# Binder design review: a UspA domain-containing protein

The target is a UspA domain-containing protein from Solirubrobacterales: MSTIVVGYDGTEGADVALCEAASLARDLGDRLVLVFSYEVSRLGGEVADYADALRQYGRGVLERGRSQDVLHGLDVELREVEQRPAHGLIAIADEYDARMIVTGSYGERPLKGILVGSTPYRLMHLSERPVLVVRSGGQDGS

The starting minibinder is: MEYEIKDGDDILRLRVEDDFLYIAKESISKGGIDIELKFKIKDGMSEEEIIKFLTEDSIKILLKLSKRYPVFQEALKNLSS

Predicted starting complex, target first:
Amino acid sequence: MSTIVVGYDGTEGADVALCEAASLARDLGDRLVLVFSYEVSRLGGEVADYADALRQYGRGVLERGRSQDVLHGLDVELREVEQRPAHGLIAIADEYDARMIVTGSYGERPLKGILVGSTPYRLMHLSERPVLVVRSGGQDGS
Amino acid sequence: MEYEIKDGDDILRLRVEDDFLYIAKESISKGGIDIELKFKIKDGMSEEEIIKFLTEDSIKILLKLSKRYPVFQEALKNLSS
């Protein structure tokens, strides 16, 4: 038994990735660690209050993710981490000696500007563990 | 090493870059990558060693994905032959 780490921010793309991670975890006999990684920027005003608000928001997001029917019967742990998203996912994966990291890509990125979300791109370059990026289908770019 | 296979609406592309193996599944009708996997491999692996990695070391992940995405199954069959 091993661990699959899943980046989860409550978006539709994250939900699609969570479904795939749950299917893999069930088939592999792994447990899941859902990670909300947040970064506090100077644009957030007073840093301590903003960080606490993000952490509390993240816990709420993770709790809603854990409650989804797709996770029924799986062992699921929740982690908030104050770190850039890709680095936070890697740090948690290292802590649990994870089999792999799963993350979504936000296929609802605005317009055809083709913004590749920085987290999947950075994971593909930084992680030495297997990475799975799941995209939400990509059609809604109009 | 580069490898491509088409199966219906899906294109699977496999490439090796330095010490990483990338596998991307694209949808022709949707026009983009649906699934992308990356594995760390040893630098300088021969094609035979990469095929062995795909069929023996990574196969649990690929086999489970092949239950949902037939193009992975076709790739495993072709590479392991």

All structures and binding changes described here are computed predictions, not laboratory measurements.

## The binder's first helix

The first variant has arginine in place of Lys60, which rests against target Leu28, and valine in place of Arg68, which forms a salt bridge with target Glu20. When you put these into the binder, predicted affinity falls. Val68 makes no lasting contact, and Arg60 sits near the target's similarly charged Arg99. The lost bridge and the repulsion may both contribute.

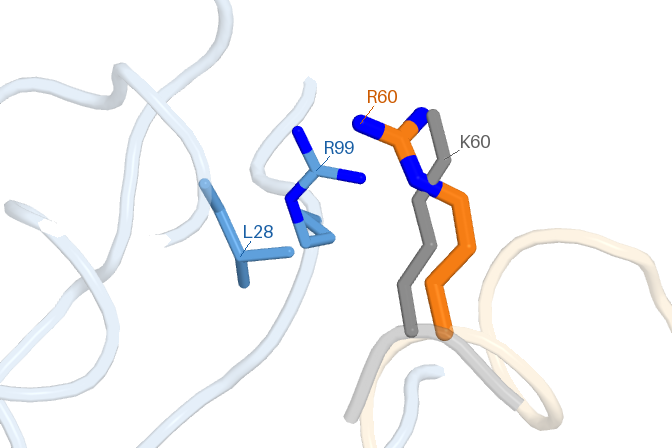
Arginine (orange) in place of Lys60 (gray), with target Leu28 and Arg99 in blue. The close-ups each come from a single predicted structure, whose polar contacts are dashed; some don't hold up in repeat predictions, and the text doesn't count them.

## The pairing strand

The binder's fourth strand pairs with a target strand. Here tyrosines go in place of Leu37, which touches target Leu132, and Lys38, which hydrogen-bonds to the backbone of target Met124, Ser127 and Val131. Predicted affinity for this variant goes down sharply. The binder docks differently, with Tyr38 pairing to target Val133 instead of Val131, perhaps because the rings fit the original alignment poorly.

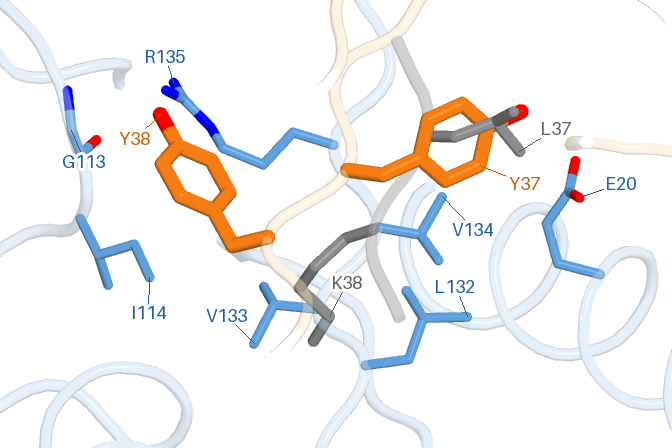
Tyrosines in place of Leu37 and Lys38, with the old binder overlaid on the new pose and target Ile114, Leu132 and Val133 drawn.

Another variant has arginine in place of Tyr22, which grazes target Met124, and glycine in place of Leu37, the neighbor of target Leu132. The effect on predicted binding is strongly negative, and no reliable docking emerges. Glycine probably removes hydrophobic packing and loosens the strand, though Arg22 may also matter.

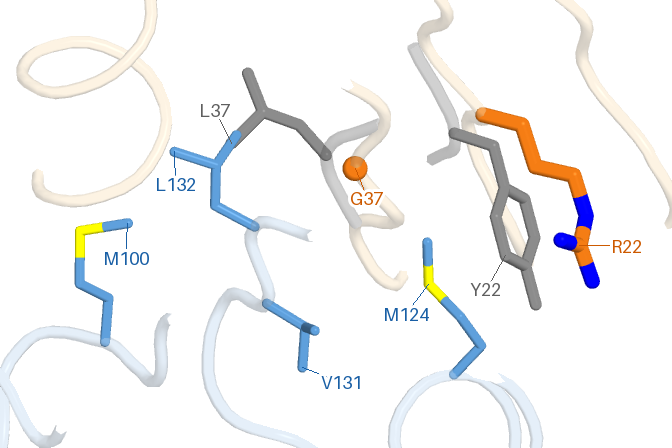
Glycine in place of Leu37 and arginine in place of Tyr22, with target Met124 and Leu132.

Next come phenylalanine in place of Ile33, whose backbone hydrogen-bonds to target Arg135, and tryptophan in place of Leu37, against target Leu132. When you put these in, expected affinity falls steeply. The binder's placement becomes uncertain, possibly because tryptophan is too bulky for the space leucine fills.

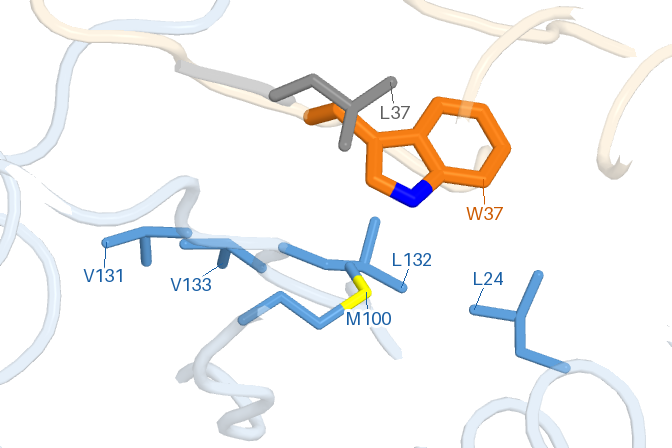
Tryptophan in place of Leu37, with target Leu24, Met100 and Leu132.

## The binder's loops

This variant has aspartate in place of Gly31 and tyrosine in place of Phe53, two loop residues without steady target contact. Predicted affinity goes up substantially, making this the best design so far, and both substitutions carry forward. Neither new residue engages the target, so their contacts do not explain the gain. Elsewhere, binder Asp57 gains a salt bridge to target Arg99, and binder Phe20 takes over from Lys40 against target Glu128, suggesting an indirect adjustment of the fit.

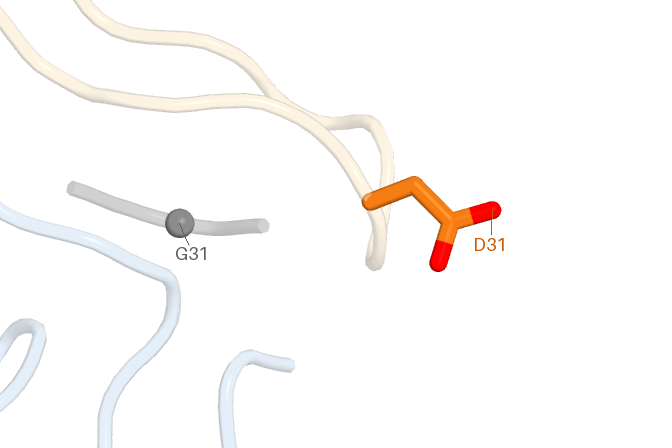
Aspartate in place of Gly31, with the old binder overlaid on the new pose.

## The first helix and the adjoining strand

Asparagine goes in place of Ser58, which brushes target Pro130, and glutamine in place of Arg68, which now bridges target Glu20 and Asp27. The effect on modelled binding is strongly negative, with no dependable bound arrangement. Neutral glutamine cannot form those salt bridges, a plausible cause, although Asn58 is not tested separately.

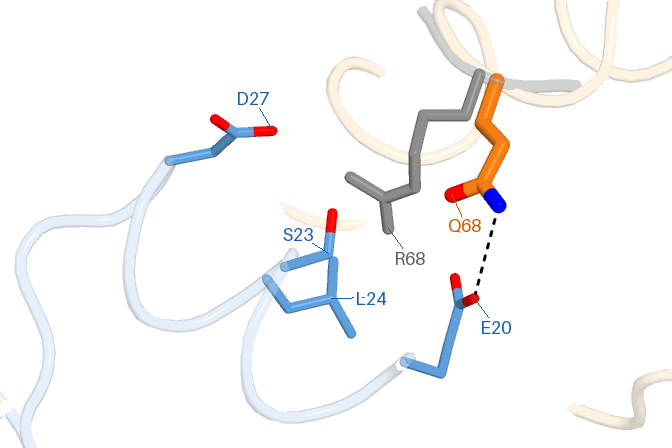
Glutamine in place of Arg68, with target Glu20, Ser23 and Asp27.

The next pair is leucine in place of Phe39, which lies against target Pro130, and lysine in place of Leu65, which contacts target Leu24 and Leu132. When you put these into the binder, predicted affinity falls a long way. The complex is poorly defined, and burying a charge between two leucines is a likely reason.

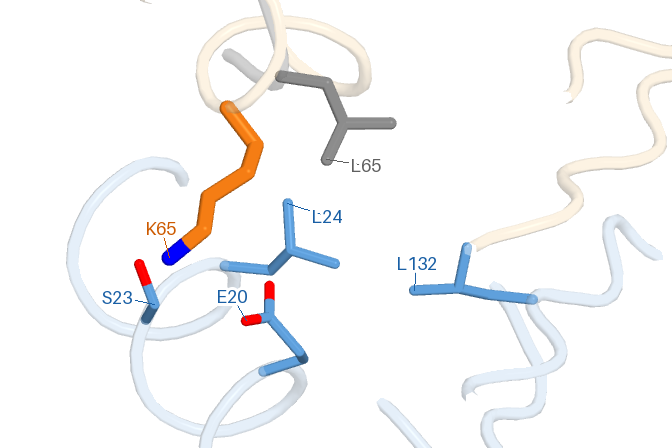
Lysine in place of Leu65, with target Leu24 and Leu132.

Phenylalanine in place of Leu37, beside target Leu132, comes with lysine in place of Tyr69, which touches and hydrogen-bonds to target Glu20. Predicted affinity for this variant goes down sharply, and the binder finds no convincing position. A ring may again crowd position 37, but losing the tyrosine could also be responsible.

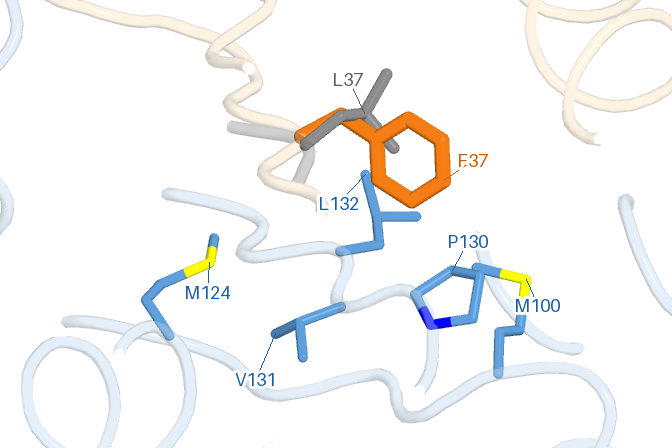
Phenylalanine in place of Leu37, with target Met100, Pro130 and Leu132.

Both partners of target Glu20 change together, with leucine in place of Arg68 and arginine in place of Tyr69. The effect on computed binding is strongly negative. No trustworthy docking results, which suggests that a positive charge one position along cannot stand in for the original salt bridges and hydrogen bond.

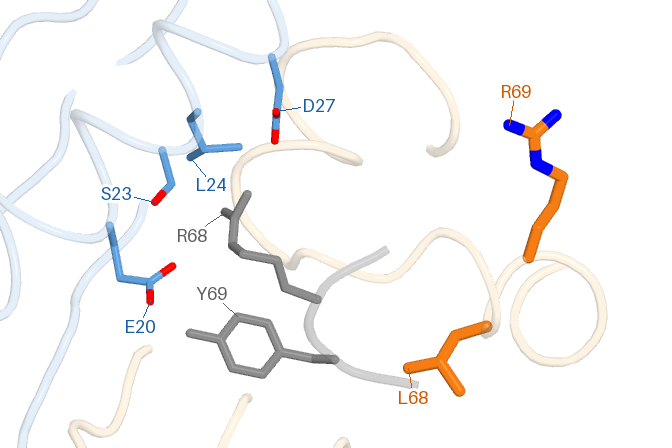
Leucine in place of Arg68 and arginine in place of Tyr69, overlaid on the earlier pose, with target Glu20 and Asp27.

## The strand and loop near target Arg135

Serine goes in place of Asp34, which pairs backbone to backbone with target Arg135, and isoleucine in place of Val71, which has no steady target contact. When you put these in, predicted affinity rises, and both join the best design so far. Ser34 keeps the backbone bond and also nestles against Arg135, while Ile71 stays off the interface. The closer fit may help, though an effect of Ile71 on the binder's fold cannot be excluded.

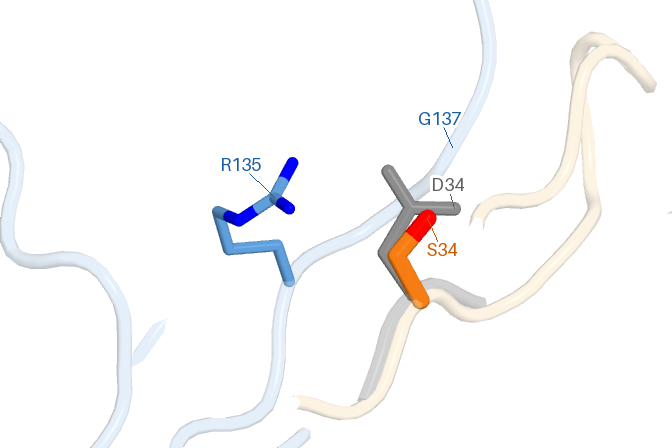
Serine in place of Asp34, with target Arg135 and Gly137.

Proline in place of Lys30, which skims target Gly137 and Gly138, accompanies histidine in place of Glu47, which has no regular target partner. Predicted affinity stays about the same, and neither is kept. Pro30 makes the same faint contact and His47 adds none, so these loop positions seem peripheral.

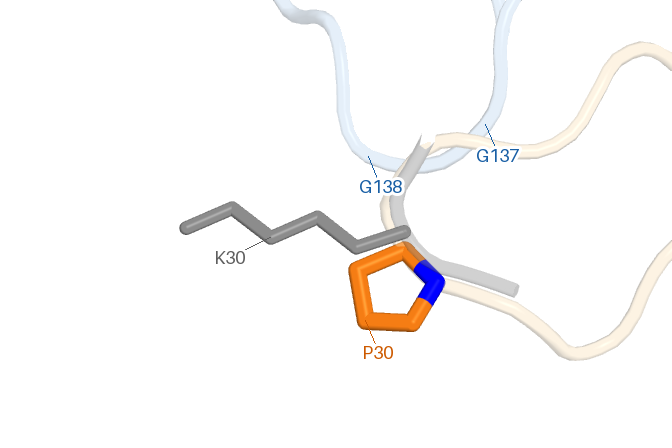
Proline in place of Lys30, with target Gly137 and Gly138.

Two binder residues that touch target Leu132 change next, with asparagine in place of Ile35 and glutamate in place of Leu65. The effect on predicted binding is strongly negative, leaving no well-defined complex. Polar side chains probably shed water here without finding compensating partners. Variants with either charge at position 65 fare badly, consistent with a hydrophobic site.

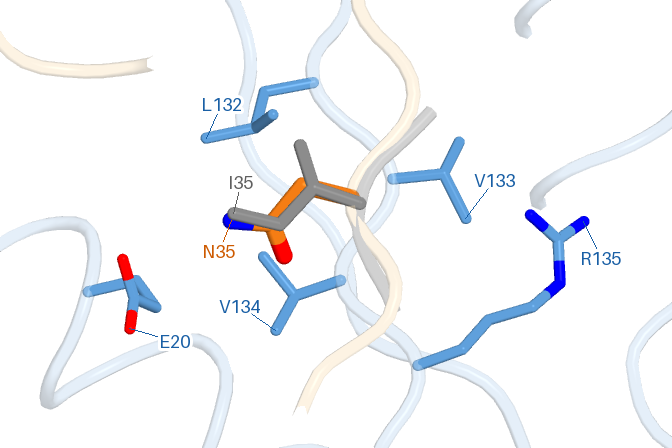
Asparagine in place of Ile35, with target Leu132 and Val134.

Binder Glu36 pairs with the backbone of target Val133 and forms a salt bridge with target Arg135, while binder Gln73 lacks steady target contact. When you put serine in place of Glu36 and lysine in place of Gln73, expected affinity holds, and neither is adopted. Ser36 retains the backbone pairing and hydrogen-bonds to Arg135, so the charge appears dispensable.

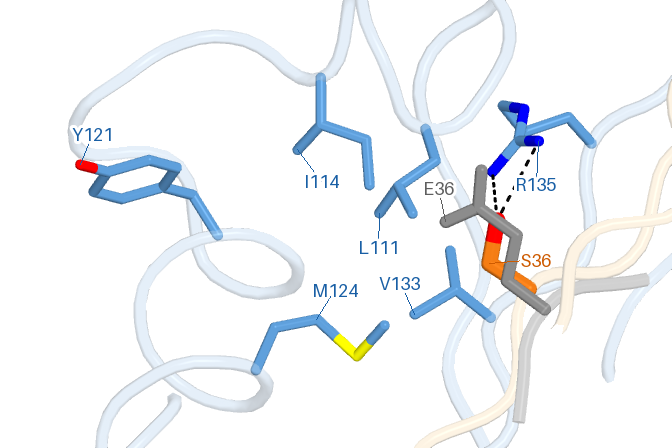
Serine in place of Glu36, with target Val133 and Arg135.

Another variant has aspartate in place of Glu36, the partner of target Val133 and Arg135, and methionine in place of Leu37, against target Leu132. Predicted affinity stays roughly level, and the best design so far is unchanged. Both new residues reproduce the old contacts. Flexible, hydrophobic methionine can presumably adapt to leucine's space in a way that rigid rings cannot.

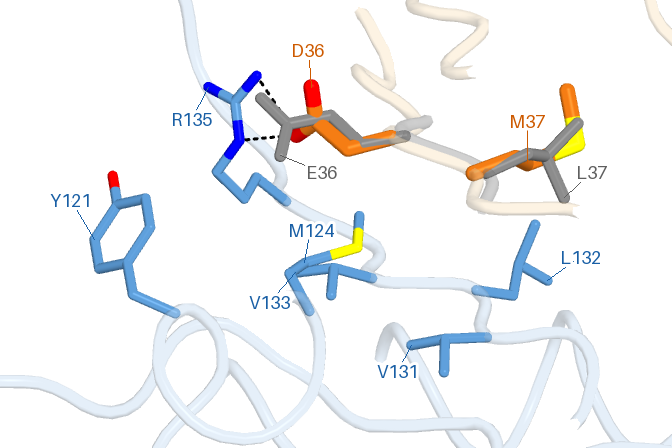
Aspartate in place of Glu36 and methionine in place of Leu37, with target Leu132, Val133 and Arg135.

Glutamine goes in place of Glu26, which only just reaches target Arg135, and proline in place of Ile35, which leans on target Leu132. The effect on modelled binding is strongly negative, and the binder cannot be placed reliably. Proline lacks a backbone NH and bends strands, so it probably disturbs the pairing on either side.

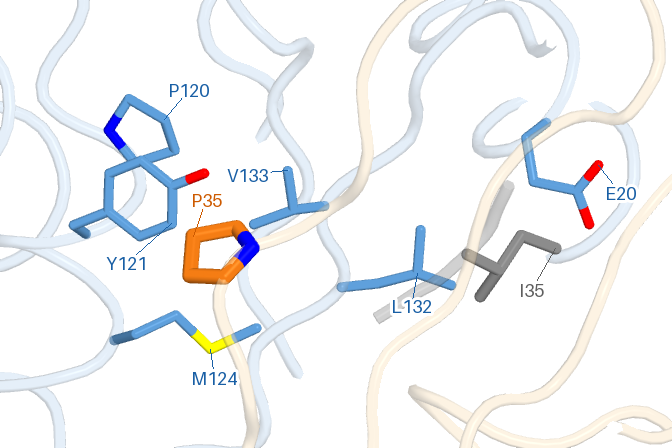
Proline in place of Ile35, overlaid on the earlier pose, with target Leu132 and Val133.

## The charged residues of the first helix

Tryptophan goes in place of Asp57, which forms a salt bridge with target Arg99, and leucine in place of Arg68, which bridges target Glu20 and Asp27. When you put these in, predicted affinity falls steeply. Trp57 lies against target Arg99 and Pro130, while Leu68 has no stable contact. The added packing apparently cannot repay the lost salt bridges.

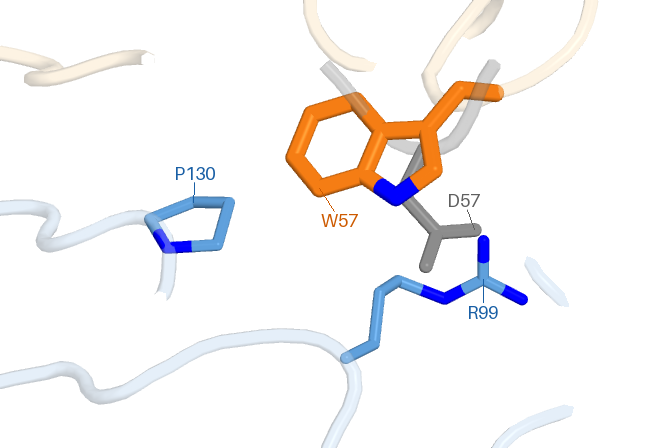
Tryptophan in place of Asp57, with target Arg99 and Pro130.

## The strand face toward target Met124

Tyrosine in place of Glu36, which bridges to target Arg135, comes with glycine in place of Lys38, whose side chain reaches target Met124 and Ser127. Predicted affinity for this variant stays about the same, and it is not carried forward. Tyr36 touches target Gly113 and Ile114 and hydrogen-bonds to Gly113 and Arg135, while Gly38 keeps only its backbone bond to target Val131. Gains may offset losses, or the preserved backbone pairing may matter more than either side chain.

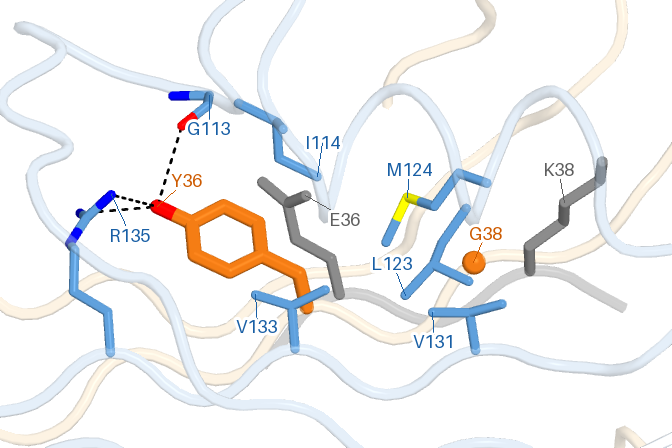
Tyrosine in place of Glu36 and glycine in place of Lys38, with target Gly113, Ile114, Val131 and Arg135.

## The whole interface

The best design overall carries Asp31, Ser34, Tyr53 and Ile71, and is predicted to bind far better than the start: MEYEIKDGDDILRLRVEDDFLYIAKESISKDGISIELKFKIKDGMSEEEIIKYLTEDSIKILLKLSKRYPIFQEALKNLSS

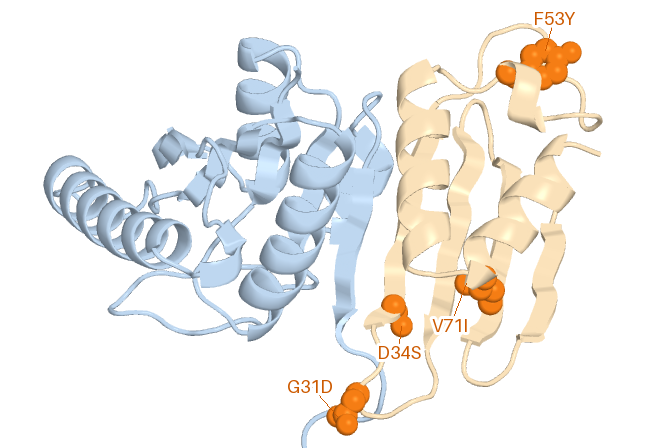
The final complex, with the target pale blue, the binder pale orange and the substituted side chains as orange spheres.

The predictions favor a regular binder strand whose positions 34, 36 and 38 pair with the backbone of target Arg135, Val133 and Val131. Their side chains have some latitude: serine suits 34, position 36 accepts glutamate, aspartate, serine or tyrosine, and glycine at 38 is tolerated alongside Tyr36.

Around target Leu132 and Leu24, they favor aliphatic binder residues: isoleucine at 35, leucine or methionine at 37, and leucine at 65. Binder Phe39 and Ile61 extend this patch over target Pro130. At its rim, they favor binder Arg68 facing target Glu20 and Asp27, binder Tyr69 bonding to Glu20, and binder Asp57 facing target Arg99.

Because the substitutions come in pairs, individual blame is inferred. Within that limit, the predictions argue against aromatic rings or glycine at binder position 37, proline or asparagine at 35, a charge at 65, and giving up Arg68 or Tyr69.